Interviewer: The starting design is an antibody Fv against a DUF5615 family PIN-like protein from Pseudomonadota.

Target: MKPPLLVNENFPAPALKRLRAAGFDVVAVTENMPGASDRVVLERARELGRWLVTFDRDYGELVFLHELQPPPAIVFIRQAPVPPDAPAEWLTSLLSDPALQAGYFITLGSKTIRRRALPQVA

Starting design: VH: EVQLQQSGAEIVRSGASVKLSCAASGFDVTLNPMHWVKQRPEQGLEWIGWILELIDKTAYAPKFQGKATMTADTSSNTAYLQLSRLTSEDTAVYFCNGPKWTPSGGLFRYWGQGTTLTVSS VL: DVLMTQTPLSLPVSLGDQASISCRSSQSLLNSYGITLLEWYLQKPGQSPKLLIYKVSNRASGVPDRFSGSGSGTDFTLKISRVEAEDLGVYYCFQGSSSPFTFGGGTKLEIK

Structure prediction before any mutation:
Amino acid sequence: MKPPLLVNENFPAPALKRLRAAGFDVVAVTENMPGASDRVVLERARELGRWLVTFDRDYGELVFLHELQPPPAIVFIRQAPVPPDAPAEWLTSLLSDPALQAGYFITLGSKTIRRRALPQVA
Amino acid sequence: EVQLQQSGAEIVRSGASVKLSCAASGFDVTLNPMHWVKQRPEQGLEWIGWILELIDKTAYAPKFQGKATMTADTSSNTAYLQLSRLTSEDTAVYFCNGPKWTPSGGLFRYWGQGTTLTVSS
Amino acid sequence: DVLMTQTPLSLPVSLGDQASISCRSSQSLLNSYGITLLEWYLQKPGQSPKLLIYKVSNRASGVPDRFSGSGSGTDFTLKISRVEAEDLGVYYCFQGSSSPFTFGGGTKLEIK
């Protein structure tokens, strides 16, 4: 699947280029809202219907502890982006899984992928 | 069915440390926020902190920083509270808490039965 | 720290009476995300506390409709329209809006 993505400001430029070359629709915080707070980035991903991709653990806190309305999905990458284009491979592999659905907080580690249903906020 | 089974009562000497456990069934302690709460008869309820292993993050109330250490173990599906340099002020009942699986609800939907800690001089 | 002040400390009632418990916070509980995380808990003797009300006015699953919560800002109220024997115990308000999260001192609901 190729959901529309929003990548957070620490997403490596080589990975962004590779994702776009593979046909993903990607909005980048560095290009569109540099310096935006985590709350603003989260709200924007939700408003645009985009899956948020981030290396920042604080998005999990925002949705699970502070009950902010989530975007369609959050992908939290728990690996260093080495080489810098590696996140493009990781995301392409993740999104090729036919069992993957919107509505999850996804932790993408080097050996494991974990999923937790995103809370619905009234 | 969500259940939180806490370890048994402890009597521990002043100055020592203790590690309390909270074994969960019906949900994964590493995928959900887990909280700890202290209760003393005359002092009421005090929030200690939360742990969310999913994002490798903890938060502590200031009065418990340096006193309490929260951990969670995936293989046993158990959360832990370690208390160090025990004093009589640490004599209390300690509860672990998990949230409801639904996206709406209180922070402390599910409570363990509590563990009584007695610190002897 | 947000101070949570409950009144009264003890509330003697007869069965069937209406009961009302007040909780005041030292600062507004409306957080920066537009959410008020004010909750009410009941602890019966020898038991763990149980959630009654979350987000000011929402009853938790299984909580009878004789319980209602209201309020905003710094002033909150729990009402019990017709007290039953199973309602006796200590009631705590709680705020999850500002870290550290804090409880009120409790209100003991007891028979006259």

With each chain numbered sequentially, how does it sit?

Designer: Heavy CDR-H2 lies against target Phe64, Phe76 and Phe105 and pairs with nearby charges. CDR-H1 reaches target Arg114 and Arg116, while the light chain meets target Arg39 and the stretch around Glu67. All structures and outcomes here are computed, not measured. Each variant is compared with the parent, the best design so far.

Interviewer: What happens with heavy Leu54Trp and light Lys55Arg?

Designer: Leu54 rests against target Phe64, Phe105 and Arg116, its backbone bonding to Arg78, while Lys55 pairs with target Glu67. The variant comes out far behind in the prediction, with no reliable pose. Tryptophan may be too bulky, but the two effects are entangled.

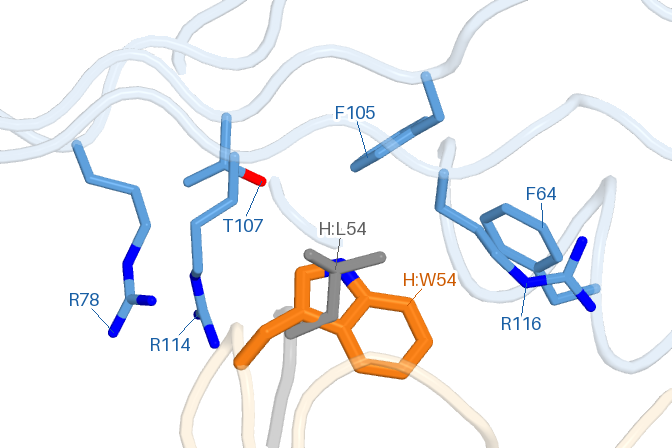
Heavy Leu54Trp overlaid on the parent's pose near target Phe64, Phe105 and Arg116, with the old side chain gray, the new one orange and the target blue. The close-ups each come from a single predicted structure, whose polar contacts are dashed; only those that persist from model to model count as bonds in the text.

Interviewer: And heavy Leu31Ile with heavy Glu53Tyr?

Designer: Leu31's backbone hydrogen-bonds to target Arg116, and Glu53 forms a salt bridge with target Arg114. The prediction puts this pair far behind, without a dependable pose. Tyrosine gives up the negative charge, though either mutation could be responsible.

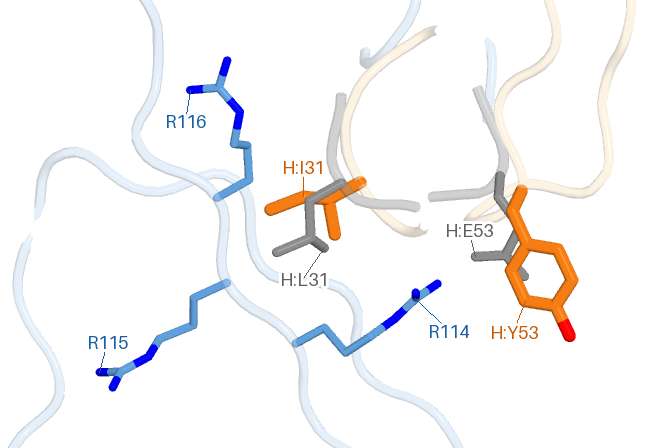
Heavy Leu31Ile and Glu53Tyr overlaid on the parent's pose beside target Arg114, Arg115 and Arg116.

Interviewer: What about heavy Lys57Phe with heavy Trp101Tyr?

Designer: Lys57 lies along target Arg57 and bridges to Asp58 and Glu61; Trp101 leans on target Arg116. This variant falls far behind, and its placement is uncertain. Losing two salt bridges is a plausible cause, but the tyrosine may contribute.

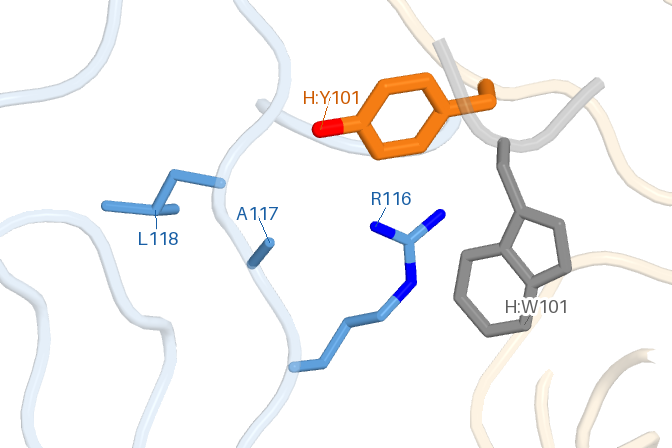
Heavy Trp101Tyr overlaid on the parent's pose near target Arg116, Ala117 and Leu118.

Interviewer: How does heavy Thr30Asn fare?

Designer: Thr30 hydrogen-bonds to target Arg114. Asparagine lands far behind in the prediction, with no convincing pose. It can also hydrogen-bond, so threonine's particular shape and reach may matter.

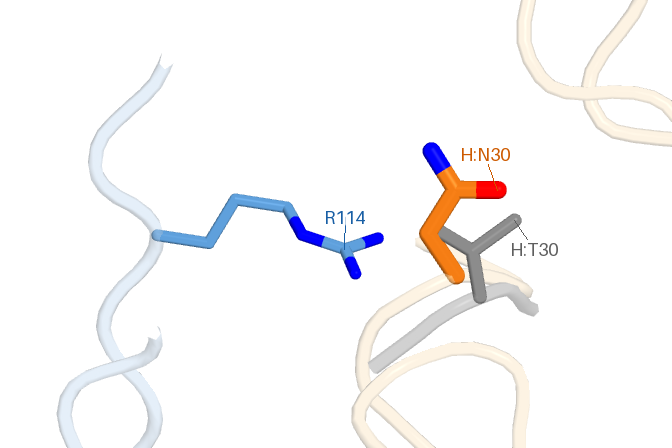
Heavy Thr30Asn beside target Arg114.

Interviewer: And heavy Thr30Ser with light Tyr33Phe?

Designer: Thr30 has that Arg114 bond, and Tyr33 nestles among target Arg39, Leu62, His66 and Leu68. Together the mutations come out behind. Serine only grazes Arg114, and phenylalanine keeps just Arg39 and Leu68. The missing methyl and hydroxyl may each loosen a contact.

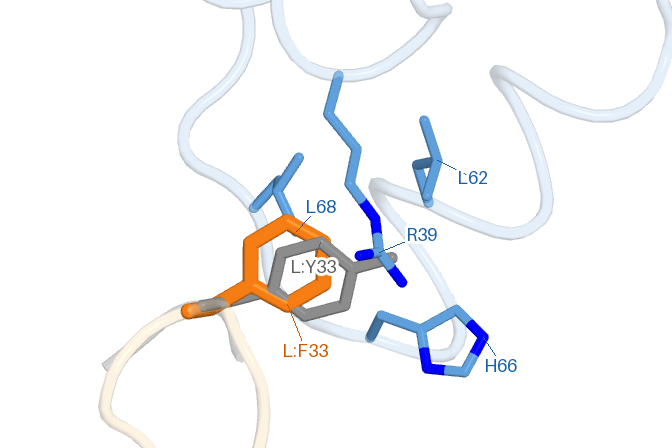
Light Tyr33Phe among target Arg39, Leu62, His66 and Leu68.

Interviewer: What does heavy Leu31Ile do alone?

Designer: Leu31 bonds to target Arg116 through its backbone. Isoleucine finishes far behind, with no trustworthy pose, so it could account for the earlier pair's result. Branching close to the backbone may disturb the loop.

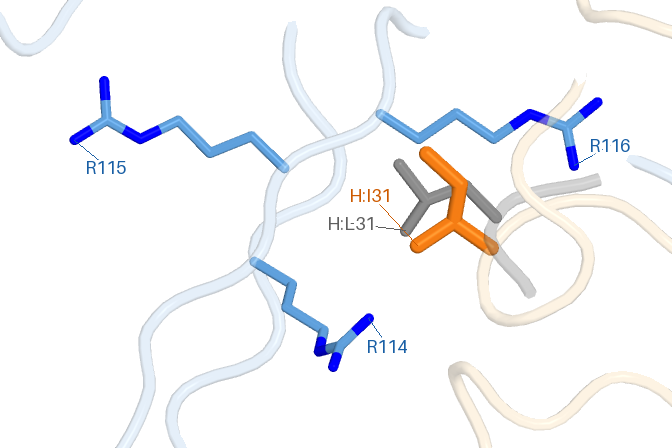
Heavy Leu31Ile near target Arg114, Arg115 and Arg116.

Interviewer: And heavy Leu54Trp alone?

Designer: Leu54 sits among target Phe64, Phe105 and Arg116. The prediction leaves tryptophan far behind, without settling on a pose. The double ring probably overfills this space, and it needs no help from light Lys55Arg to do harm.

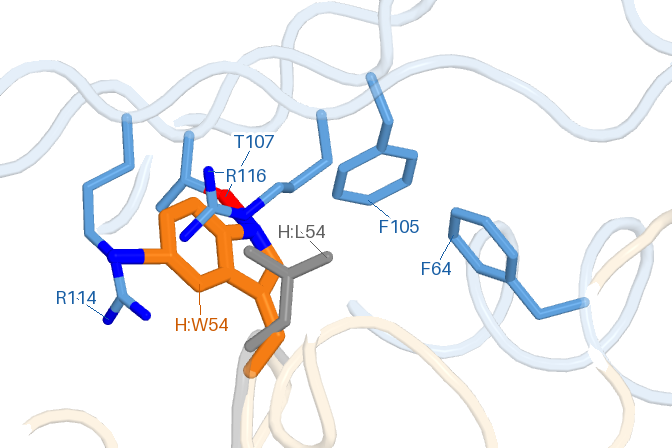
Heavy Leu54Trp among target Phe64, Phe105, Thr107 and Arg116.

Interviewer: What about heavy Pro33Ser?

Designer: Pro33 presses against target Leu65. Serine comes out far behind and yields no reliable pose. It presumably sacrifices both a nonpolar contact and proline's stiffening of the loop.

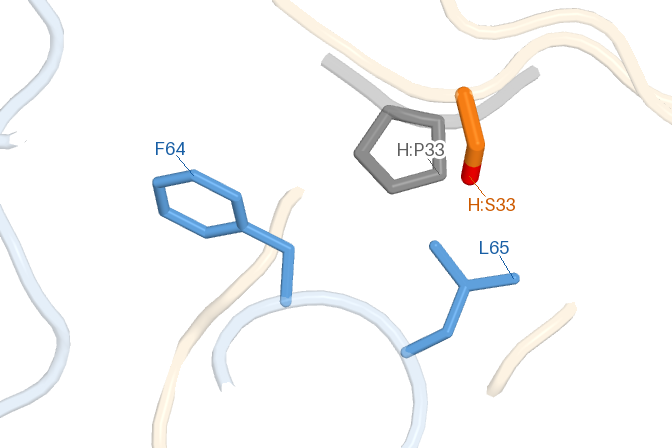
Heavy Pro33Ser beside target Phe64 and Leu65.

Interviewer: How about heavy Pro99Lys with light Ile35Lys?

Designer: Pro99 has no consistent target contact, and Ile35 touches target Glu67. This variant comes out ahead in the prediction and becomes the parent. Lys99 forms a salt bridge with Glu67 and a hydrogen bond to target Leu65's backbone. Lys35 only brushes the target, while light Leu37 gains contact with target His66 and Glu67. The new charge pair is a likely reason, though the mutations arrive together.

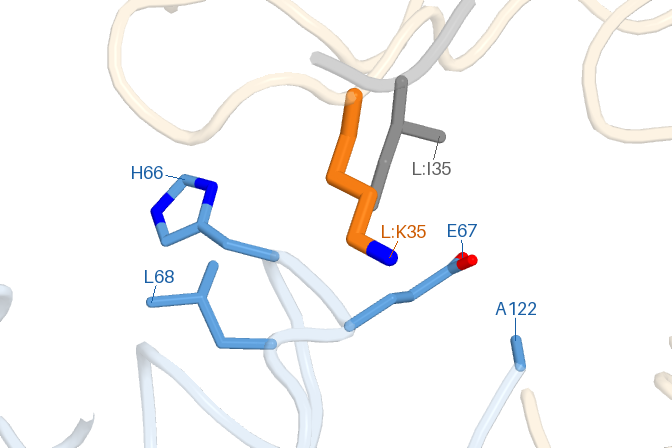
Light Ile35Lys near target His66, Glu67, Leu68 and Ala122.

Interviewer: What does heavy Trp101Leu do?

Designer: In this parent, Trp101 lies against target Glu67 and Pro119. Leucine moves far ahead and is carried forward. It keeps both contacts, adds target Phe64 and makes a backbone hydrogen bond to target Arg116. A smaller, nonaromatic side chain seemingly lets the loop settle closer.

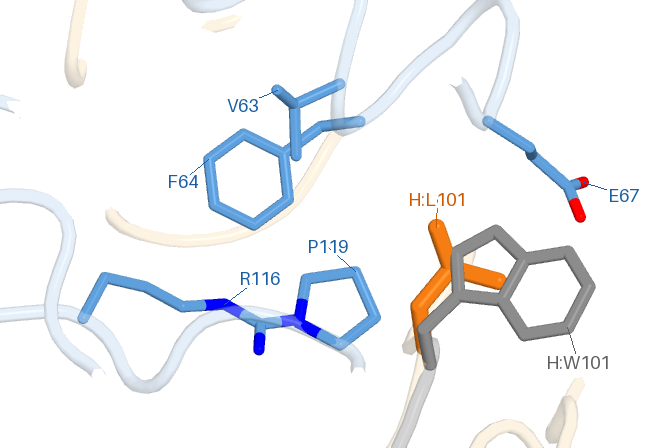
Heavy Trp101Leu among target Phe64, Glu67, Arg116 and Pro119.

Interviewer: And heavy Pro103Val with heavy Phe108Glu?

Designer: Pro103 bonds backbone to backbone with target Gln120, and Phe108 has no lasting target contact. The prediction puts the pair ahead, making it the parent. Valine keeps the bond and glutamate also lacks a stable contact, so the contacts don't explain the gain.

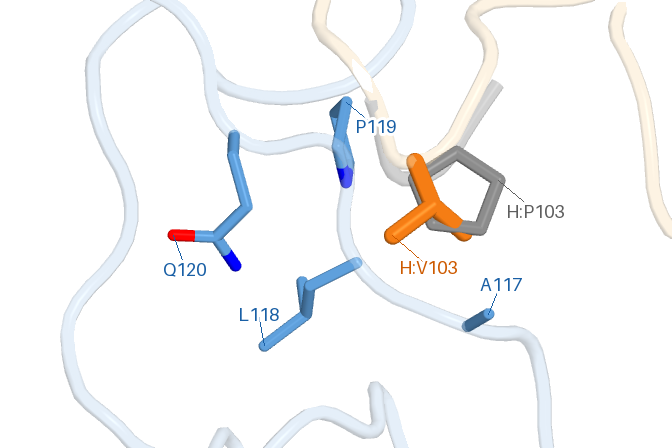
Heavy Pro103Val beside target Leu118, Pro119 and Gln120.

Interviewer: What about heavy Leu54Phe with light Tyr33Asp?

Designer: Leu54 now touches target Thr107 as well as Phe64, Phe105 and Arg116; Tyr33 still meets target Arg39, Leu62, His66 and Leu68. The variant comes out behind. Phe54 keeps most contacts and adds a backbone bond to Thr107, and heavy Asp56 gains a salt bridge with target Arg78. Asp33, however, retains only Leu68. The lost ring may outweigh those gains, though neither mutation is isolated.

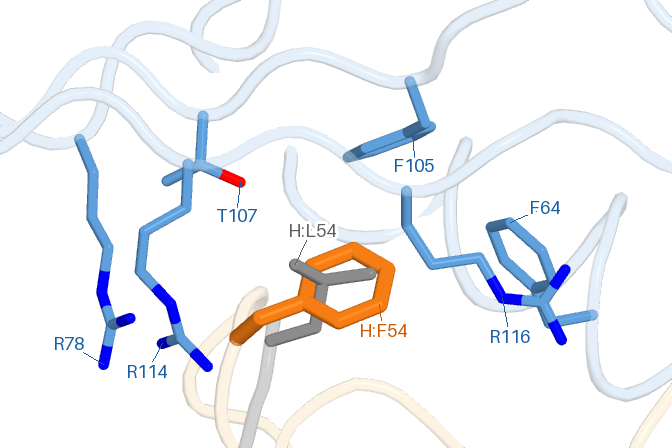
Heavy Leu54Phe among target Phe64, Arg78, Phe105, Thr107 and Arg116.

Interviewer: How do heavy Ile55Arg and heavy Val103Ile fare?

Designer: Ile55 fits against target Arg57, Gly60, Glu61, Phe76 and Phe105, with a backbone bond to Arg57. Val103 holds the backbone of target Gln120. The pair drops far behind, with no credible pose. I suspect the long, charged arginine suits that partly aromatic pocket poorly, but Ile103 may share the blame.

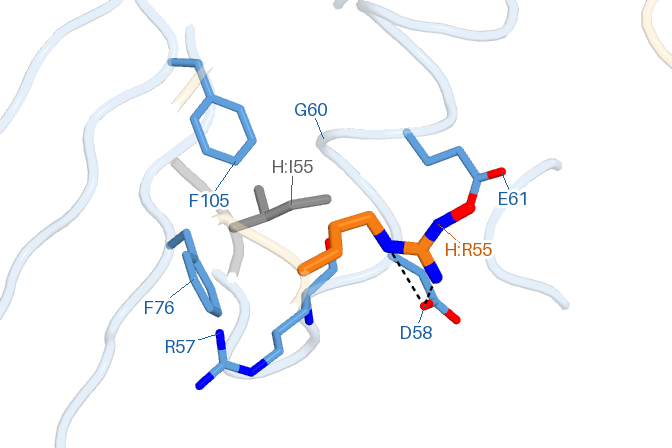
Heavy Ile55Arg among target Arg57, Gly60, Glu61, Phe76 and Phe105.

Interviewer: And heavy Lys99Tyr?

Designer: Lys99 bonds to target Glu67 and the backbone of Leu65. Tyrosine comes out behind in the prediction. It merely skims target Phe64, Leu65 and Glu67, and light Leu37 loses its contacts, although light Lys35 gains one with Glu67. That suggests lysine's charge and reach matter here.

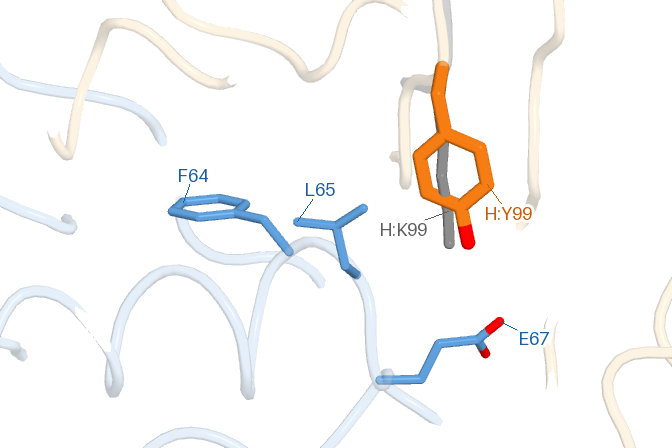
Heavy Lys99Tyr near target Phe64, Leu65 and Glu67.

Interviewer: What about heavy Lys99Asp with heavy Val103Pro?

Designer: Lys99 has those same two bonds, and Val103 its backbone link to target Gln120. The prediction places this variant far behind. Proline keeps the link, but aspartate has no persistent target contact. Repulsion from target Glu67 is plausible, though restoring proline may also cost something.

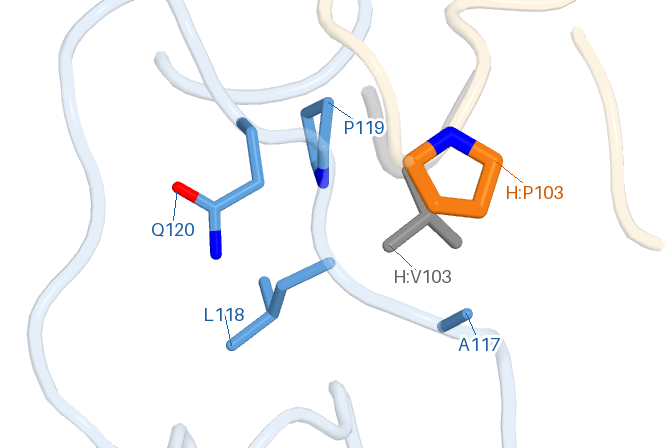
Heavy Val103Pro beside target Leu118, Pro119 and Gln120.

Interviewer: Which design is best overall?

Designer: The one carrying heavy Pro99Lys, Trp101Leu, Pro103Val and Phe108Glu, plus light Ile35Lys. It comes out far ahead of the start, with a confidently predicted interface.

Final design: VH: EVQLQQSGAEIVRSGASVKLSCAASGFDVTLNPMHWVKQRPEQGLEWIGWILELIDKTAYAPKFQGKATMTADTSSNTAYLQLSRLTSEDTAVYFCNGKKLTVSGGLERYWGQGTTLTVSS VL: DVLMTQTPLSLPVSLGDQASISCRSSQSLLNSYGKTLLEWYLQKPGQSPKLLIYKVSNRASGVPDRFSGSGSGTDFTLKISRVEAEDLGVYYCFQGSSSPFTFGGGTKLEIK

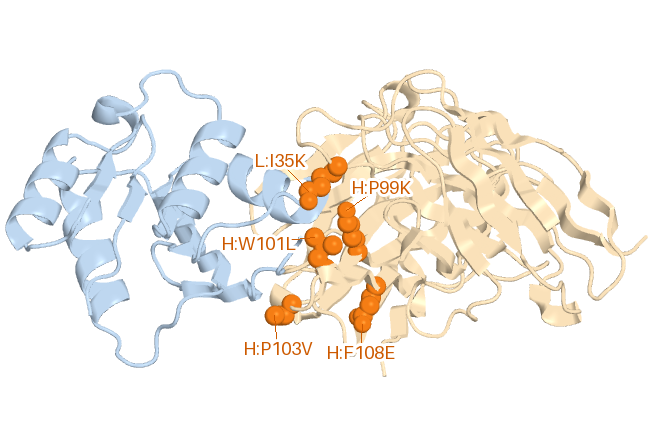
The whole final complex, with the target pale blue, the binder pale orange and side chains that differ from the start as orange spheres.

Interviewer: So what does this target want from a binder?

Designer: The predictions favor medium-sized nonpolar side chains around target Phe64 and Phe105: heavy Leu54, Leu101 and probably Ile55. Around them, they favor complementary charges, most clearly heavy Lys99 at target Glu67. Heavy Lys57 at target Asp58 and Glu61, heavy Glu53 at target Arg114 and light Tyr33 beside target His66 also look worth keeping, though that evidence comes from paired mutations. Heavy Thr30, Leu31 and Pro33 appear sensitive even to modest changes. The predictions argue against tryptophan at heavy 54 or 101, a small acidic residue at light 33, and giving up the positive charge at heavy 99.